Designing a nanobody against a nucleotidyl transferase domain

How can one binder satisfy a surface that is oily in one place and charged in the next? That was the problem posed by a polymerase nucleotidyl transferase domain-containing protein from Pseudomonadota. Its site combined a helix bearing aromatic rings and arginines, a short strand rich in leucine, and an acidic loop. Burying nonpolar groups is generally favorable, whereas charged groups need new partners to replace the water they lose.

Target sequence: MVVHVQNRASNRVPGIDPATRESVRRFLERIGADFPVAKAILYGSRARGDHGQDSDADLAVVLDAPQGRLHPTMRAMAGIAYDVFRETGILLSPLPVWRDQWAHPERHANPSLLDNIRRDGLEI

Starting nanobody (VHH): EVQLVESGGGLVQPGGSLRLSCAASGFTFSSYYMAWYRQAPGKGRELVAGIASDGSTFYADSVKGRFTISRDNAKNTLYLQMNSLRPEDTAVYYCAAINFDPSLFRFKRHWGQGTLVTVSS

Backbone model:
């Protein structure tokens, strides 16, 4: 493991802290058994570095598949995120994004959210 | 409505012990993940310890071996036994209850008001 030194005294754009990175790794490993993950993108306050003490880690999960059933997929991912939280202390908030939605954000129910993820997100 | 009331904070010398309590009401206590967070002056709030409904526990590395989280589901009470206290443990300690919000499809935390722990000679 390369020694990682974080400097929090400056106004630099912060990187992904090790606990969040490990949490994302565990989460993606587990959902990959059931979902065709193309990429994952950390977004929101943790990606911008302005997260509060109790902010979730927002994670867009781009799936290489036609659009599936949103609510069952979100619930399945939330269950796995909860299991990872019990292990690492970092609570992930996964958002599934299907292939066509990622390619054509204007077709999403919340196009500005996808635009924000593309602009501000950190691909993992 | 979820209500969490912490108690047991105070001033203690280094090497000393304190036991924090969190009285919970307004939800089915036995089914919730319960946790203690702390916020030191000028710092962010960090998870200290957590205990799931099945009794599984989590501890931050900084407190492993010194702190013990427990719950009494009959009394709707969460505890934190803090031993071998250090000045670095000085913080406001918050009880938290974590549950899934089906309207937002994400987990959320409910907070108590906090109780101050000061570790000083």
């Amino acid at each position: 493991m390369v020694v990682h030194v974080q400097n929090r005294a400056s106004n630099r754009v912060p990187g992904i802290d090790p606990a969040t990175r490990e949490s994302v790794r565990r989460f993606l490993e587990r959902i990959g058994a059931d979902f065709p993950v193309a990429k994952a993108i950390l977004y929101g306050s943790r990606a911008r570095g302005d997260h509060g003490q109790d902010s979730d880690a927002d994670l867009a999960v781009v799936l290489d598949a036609p659009q599936g059933r949103l609510h069952p997929t979100m619930r399945a991912m939330a269950g796995i995120a909860y299991d990872v939280f019990r292990e690492t202390g970092i609570l992930l908030s996964p958002l599934p994004v299907w292939r066509d939605q990622w390619a054509h954000p204007e077709r999403h129910a919340n196009p500005s959210l996808l635009d924000n993820i593309r602009r501000d997100g950190l691909e993992i | 409505e979820v209500q969490l009331v912490e108690s047991g904070g105070g001033l203690v010398q280094p090497g000393g012990s304190l036991r924090l309590s969190c009285a919970a009401s307004g939800f089915t206590f036995s089914s919730y993940y319960m946790a203690w967070y702390r916020q030191a002056p000028g710092k962010g709030r960090e998870l200290v310890a957590g205990i799931a409904s099945d009794g599984s526990t989590f501890y931050a590395d900084s407190v492993k071996g010194r702190f013990t989280i427990s719950r009494d589901n009959a009394k709707n009470t969460l505890y934190l036994q803090m031993n071998s206290l250090r000045p670095e443990d000085t913080a406001v300690y918050y009880c938290a209850a974590i549950n899934f919000d089906p309207s937002l499809f994400r987990f959320k935390r409910h907070w108590g008001q906090g109780t101050l722990v000061t570790v000083s000679s």

All structures and binding effects described here were predicted by computer, and none was measured. Residues are numbered sequentially along each chain, without an antibody numbering scheme. A script chose the changes and applied them to the best design so far, called the parent sequence.

1. P102→L changed a proline in the binder's CDR3 that only grazed target R75. After this change, the binder was predicted to hold the target more loosely than the parent sequence did. No reliable bound structure emerged, so contacts could not explain the loss. Proline restricts the backbone and may have helped shape the loop in this background.

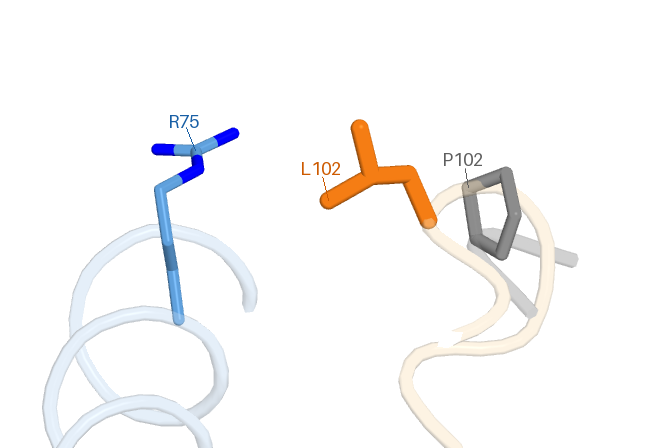
P102→L beside target R75, with the old side chain in gray, the new one in orange and the target in blue. These views use one predicted model apiece and draw its polar contacts as dashes; the text goes by what most predictions agree on, which may be fewer bonds.

2. Y33→Q replaced a CDR1 tyrosine that lay against Y82, F85 and R86 on the target helix. Introducing it brought a large improvement in predicted binding, and this mutant became the parent sequence. The glutamine packed against target Y82 and hydrogen-bonded to it. Target R86 gained a contact with binder F58 while losing its salt bridge to binder D54. A slimmer residue at 33 may have let the helix settle more comfortably.

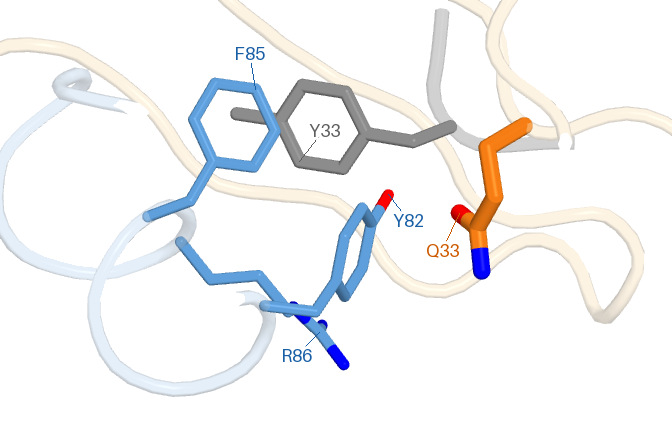
Y33→Q with target Y82, F85 and R86.

3. I98→T put a small polar residue in place of a CDR3 isoleucine that rested on target F85. This mutant was one to drop, with far worse predicted binding. Its position on the target was uncertain, but a hydroxyl would plausibly be a poor substitute for hydrocarbon beside a phenyl ring.

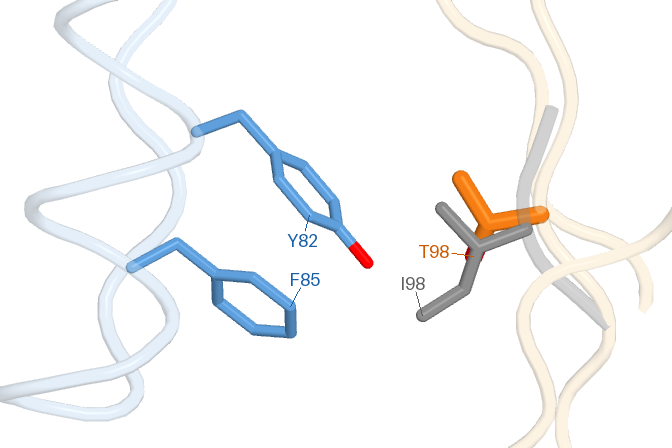
I98→T laid onto the parent's pose, with target Y82 and F85.

4. S56→W swapped a CDR2 serine, hydrogen-bonded to target R86, for the largest side chain. Afterward, the binder's modelled hold was far looser than that of the parent sequence. No trustworthy complex was found. Loss of the hydrogen bond, crowding by the indole ring, or both could have been responsible.

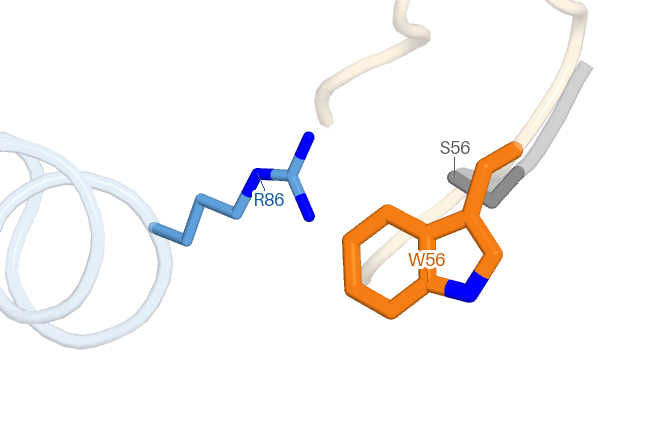
S56→W next to target R86.

5. F100→L/R106→S altered CDR3 in two places. The phenylalanine had lain along the target helix near A78, and the arginine had formed salt bridges with target D56 and D58. Together, the changes produced a steep decline in predicted binding. With no dependable structure, neither could be singled out, although the mutant had given up both aromatic surface and a positive charge facing acidic residues.

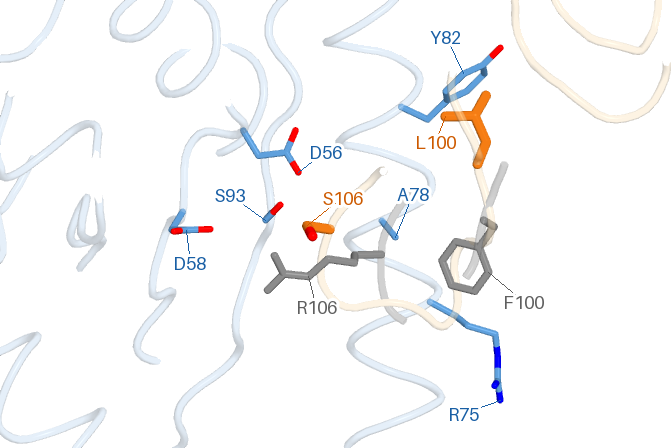
F100→L/R106→S with target D56, D58, R75, A78, Y82 and S93.

6. F58→Y added a hydroxyl to a CDR2 ring that sat against target F85 and R86. The mutant was dropped, as it was computed to bind far worse. It could not be placed with confidence. So large an effect from so small an addition hinted that the ring's tip had little room, or no partner for a polar group.

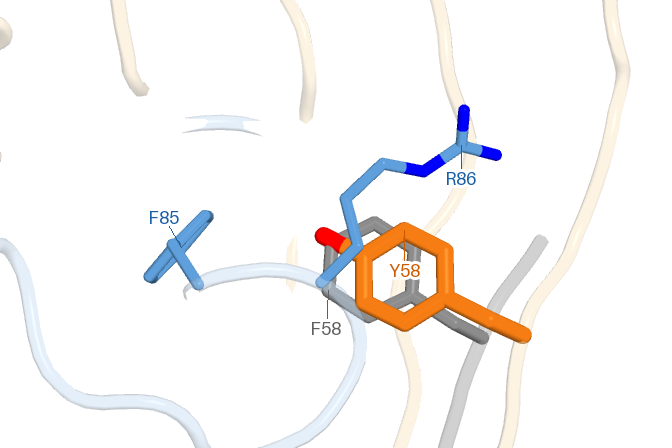
F58→Y beside target F85 and R86.

7. R109→L replaced a CDR3 arginine that made a salt bridge with target D56, hydrogen-bonded to the backbone of target S55 and leaned on target L91. After the change, the binder was expected to hold on more loosely than the parent sequence. Leucine kept the L91 contact, and binder Y37 gained a hydrogen bond to the backbone of target G89. These apparently did not make up for the lost polar links to the acidic loop.

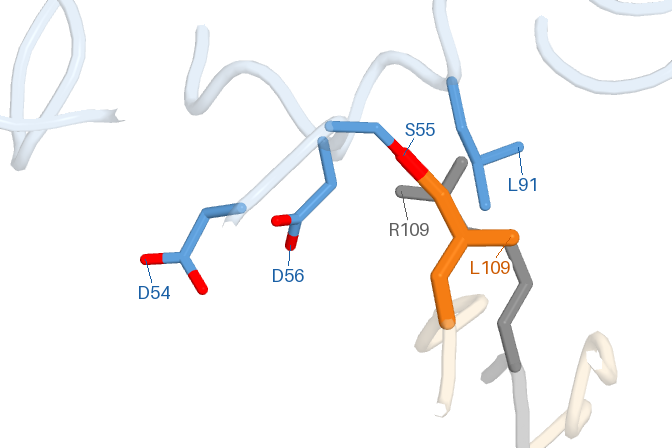
R109→L with target D54, S55, D56 and L91.

8. F58→K exchanged the binder ring against target F85 and R86 for a flexible, positively charged chain. What came of it was a sharp fall in predicted binding. The bound arrangement was unresolved, but lysine offers no flat face for packing and may also have been repelled by R86.

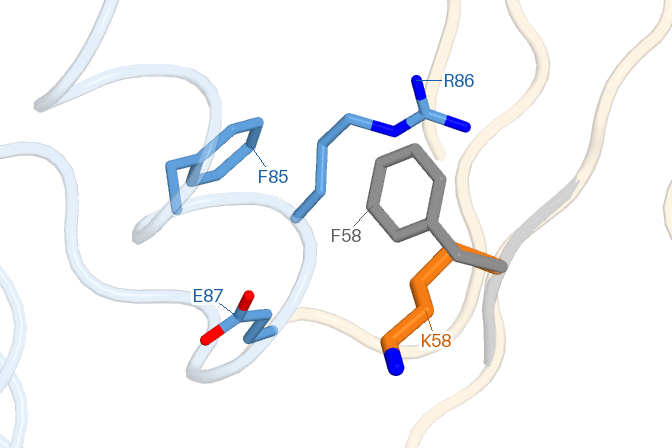
F58→K laid onto the parent's pose, with target F85, R86 and E87.

9. R109→Y put an aromatic ring where the binder's arginine had reached target S55, D56 and L91. This mutant was a discard, predicted to bind far worse. No convincing complex emerged. Like leucine, tyrosine could not supply the salt bridge, and its rigid ring may have been harder to accommodate.

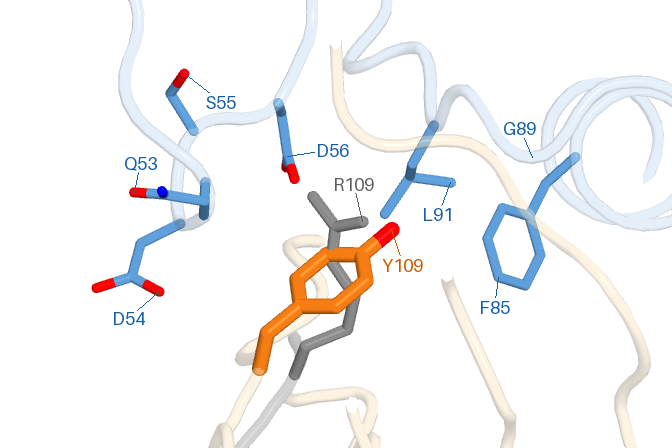
R109→Y with target Q53 through D56, F85, G89 and L91.

10. S56→G/F58→P removed both the CDR2 hydroxyl that bonded to target R86 and the ring that met target F85 and R86. With these changes, the binder's predicted grip was far weaker than that of the parent sequence. There was no reliable structure to apportion the loss. Besides removing contacts, flexible glycine and rigid proline may have disturbed the local backbone.

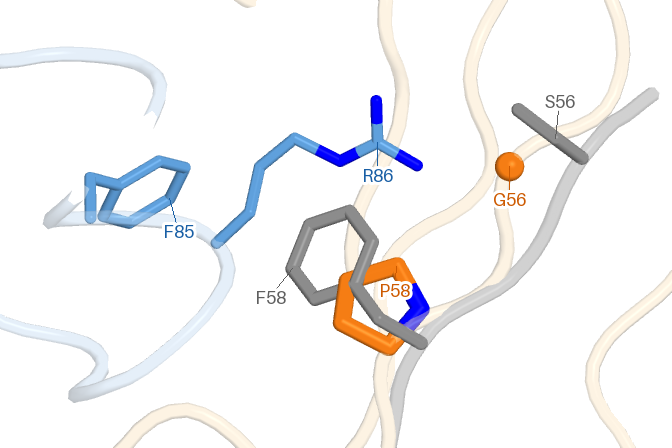
S56→G/F58→P laid onto the parent's pose, with target F85 and R86.

11. Q33→M/F58→W replaced the binder glutamine bonded to target Y82 and enlarged the ring beside target F85 and R86. Introducing the pair led to a large decline in computed binding. The binder's placement was again doubtful. Tryptophan fitting poorly would agree with the other results at 58, but methionine could also have contributed.

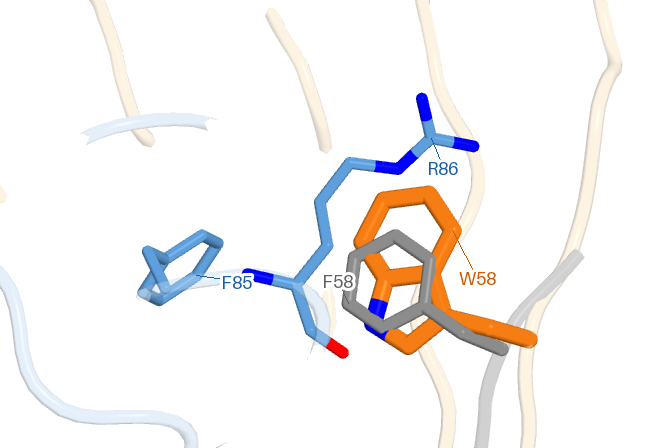
The F58→W change with target F85 and R86.

12. Q33→A/P102→L shortened the CDR1 glutamine that bonded to target Y82 and replaced the CDR3 proline, which had no consistent target contact. This mutant was a keeper: it was predicted to bind better and became the parent sequence. Alanine still touched Y82, and leucine lay against target R75. Binder F100, F105 and F107 picked up contacts with target M74, L70 and L92, respectively, while some contacts with the acidic loop were lost. The glutamine's hydrogen bond was evidently dispensable. Since P102→L alone had hurt in the starting design, either alanine outweighed its cost or leucine behaved differently in the new background.

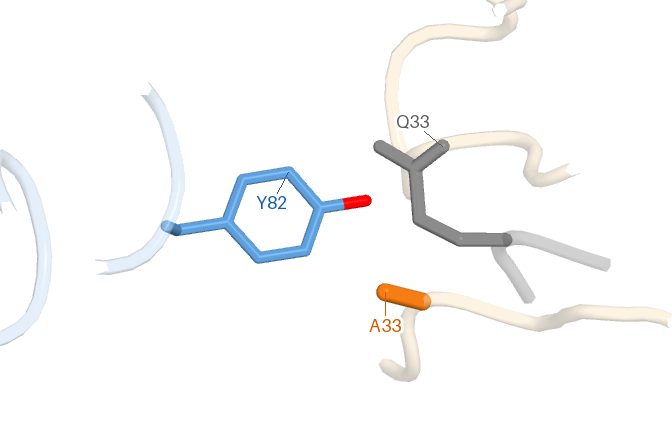
The Q33→A change beside target Y82.

13. F107→L changed a CDR3 phenylalanine that nestled against target A78, L91 and L92 while its backbone hydrogen-bonded to target S93. After this change, the modelled binder held on far more loosely than the parent sequence. Leucine reached target A78, Y82 and L91, but the links to L92 and S93 were gone, and binder L102 left target R75. Spanning helix and strand seemed to require the ring's size and shape.

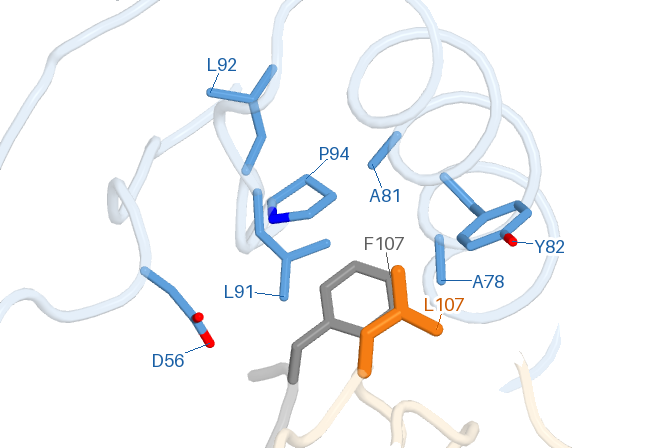
F107→L with target residues including A78, Y82, L91 and L92.

14. A52→F enlarged a CDR2 alanine that only brushed target Y82. The result was a decline in predicted binding. The new ring met target F85 and R86, and the binder shifted, restoring the salt bridge from its own D54 to R86. Binder F58 moved onto target E87 and T88, binder L47 and F58 lost target F85, and binder A33 lost target Y82. The added bulk probably displaced better packing than it supplied.

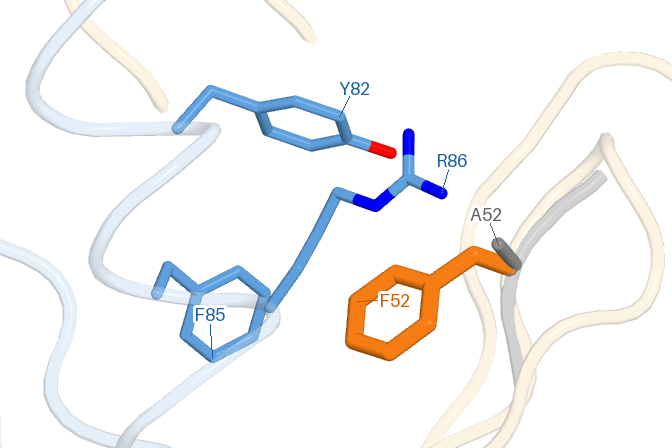
A52→F with the parent laid onto the mutant's pose, showing target Y82, F85 and R86.

15. F105→G stripped away a CDR3 ring that contacted target L70 and M74. The mutant was one to keep, with better predicted binding, and it became the parent sequence. Glycine made only glancing contact with target M74, S93 and P94, but neighboring binder R106 now packed against S93. Less bulk or more backbone freedom may have helped the loop settle against the strand.

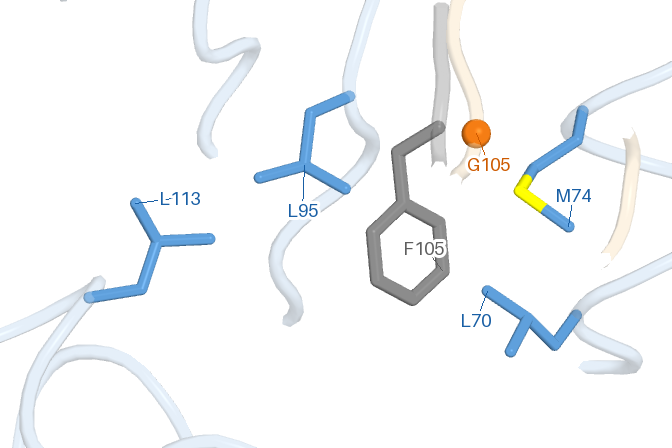
F105→G with target L70, M74, L95 and L113.

16. F107→V put a short, branched residue where the binder's ring touched target A78, L91, L92 and S93, and its backbone bonded to S93. Afterward, the binder was predicted to hold the target far less tightly than the parent sequence did. Valine retained only L91. The binder shifted, with its F100 moving from target M74 to Y82 and F85, and its A33 and L47 losing helix contacts. As with leucine, a smaller side chain seemed unable to anchor CDR3 properly.

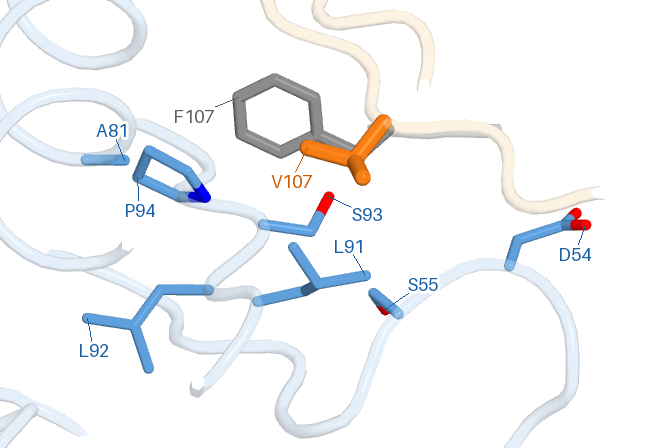
F107→V with target residues including A81, L91, L92 and S93.

17. I98→V/R106→Q trimmed the binder isoleucine on target F85 and neutralized the arginine that now paired with target D54 and D58 and touched S93. Introducing both gave a large drop in expected binding. Valine merely skimmed target L91, and glutamine kept the S93 contact without the salt bridges. Binder R45 gained a salt bridge to target D54, while binder R109 lost its backbone hydrogen bond to that residue. Lost packing, lost charge or both could explain the drop.

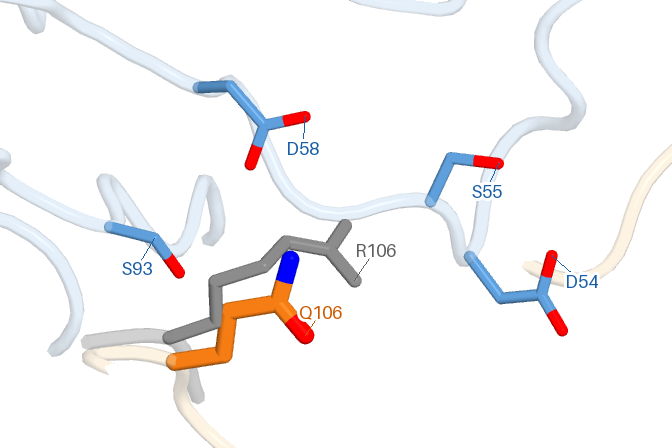
The R106→Q change with target D54, S55, D58 and S93.

18. K108→R exchanged one positive residue for another at a CDR3 position that scarcely reached target D54. This mutant brought no real gain or loss in predicted binding, so the parent sequence stayed. Arginine found no lasting target contact, suggesting that this side chain lay at the margin of the interface.

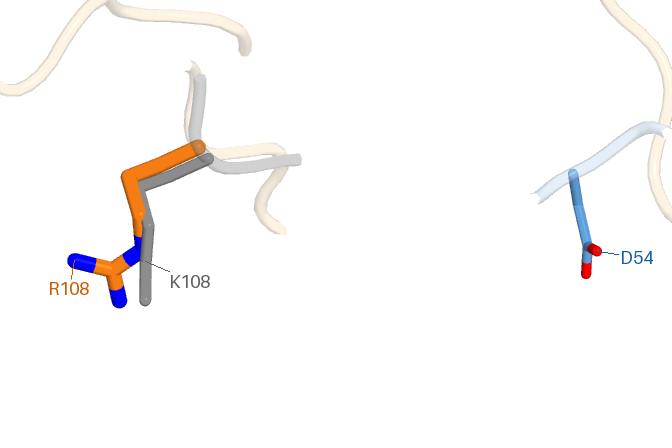
K108→R near target D54.

The best design overall was mutant 15, which carried Y33→A/P102→L/F105→G relative to the start. It was predicted to bind far better than the starting nanobody, and its interface was modelled with confidence.

Final sequence: EVQLVESGGGLVQPGGSLRLSCAASGFTFSSYAMAWYRQAPGKGRELVAGIASDGSTFYADSVKGRFTISRDNAKNTLYLQMNSLRPEDTAVYYCAAINFDLSLGRFKRHWGQGTLVTVSS

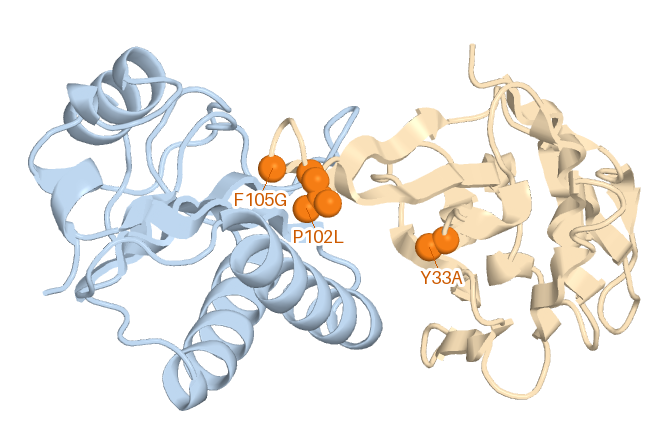
The whole final complex, with the target in pale blue, the binder in pale orange and the side chains that differ from the start as orange spheres.

What did this target want from a binder? The predictions favored closely fitted nonpolar side chains over the helix and strand. The clearest cases were binder F107, bridging target A78 and L91 through S93, and binder F58, lying against target F85 and R86. Every mutant that replaced either phenylalanine fared far worse. Binder I98 supplied a hydrophobic partner for F85 that threonine could not replace. Binder L47, F100 and L102 completed this surface in the final model, though their individual benefits were not established.

Opposite target D54, D56 and D58, the predictions favored arginines at binder positions 106 and 109. The evidence was direct for 109, where both leucine and tyrosine lost ground. It was less certain for 106, which was only changed alongside other residues.

Around these anchors, the predictions favored modest size: alanine or glutamine at binder position 33, alanine at 52, serine at 56 and glycine at 105. They argued against adding bulky rings to CDR2, shrinking F107, placing polar groups at 58 or 98, and removing the positive charges that faced the target's aspartates.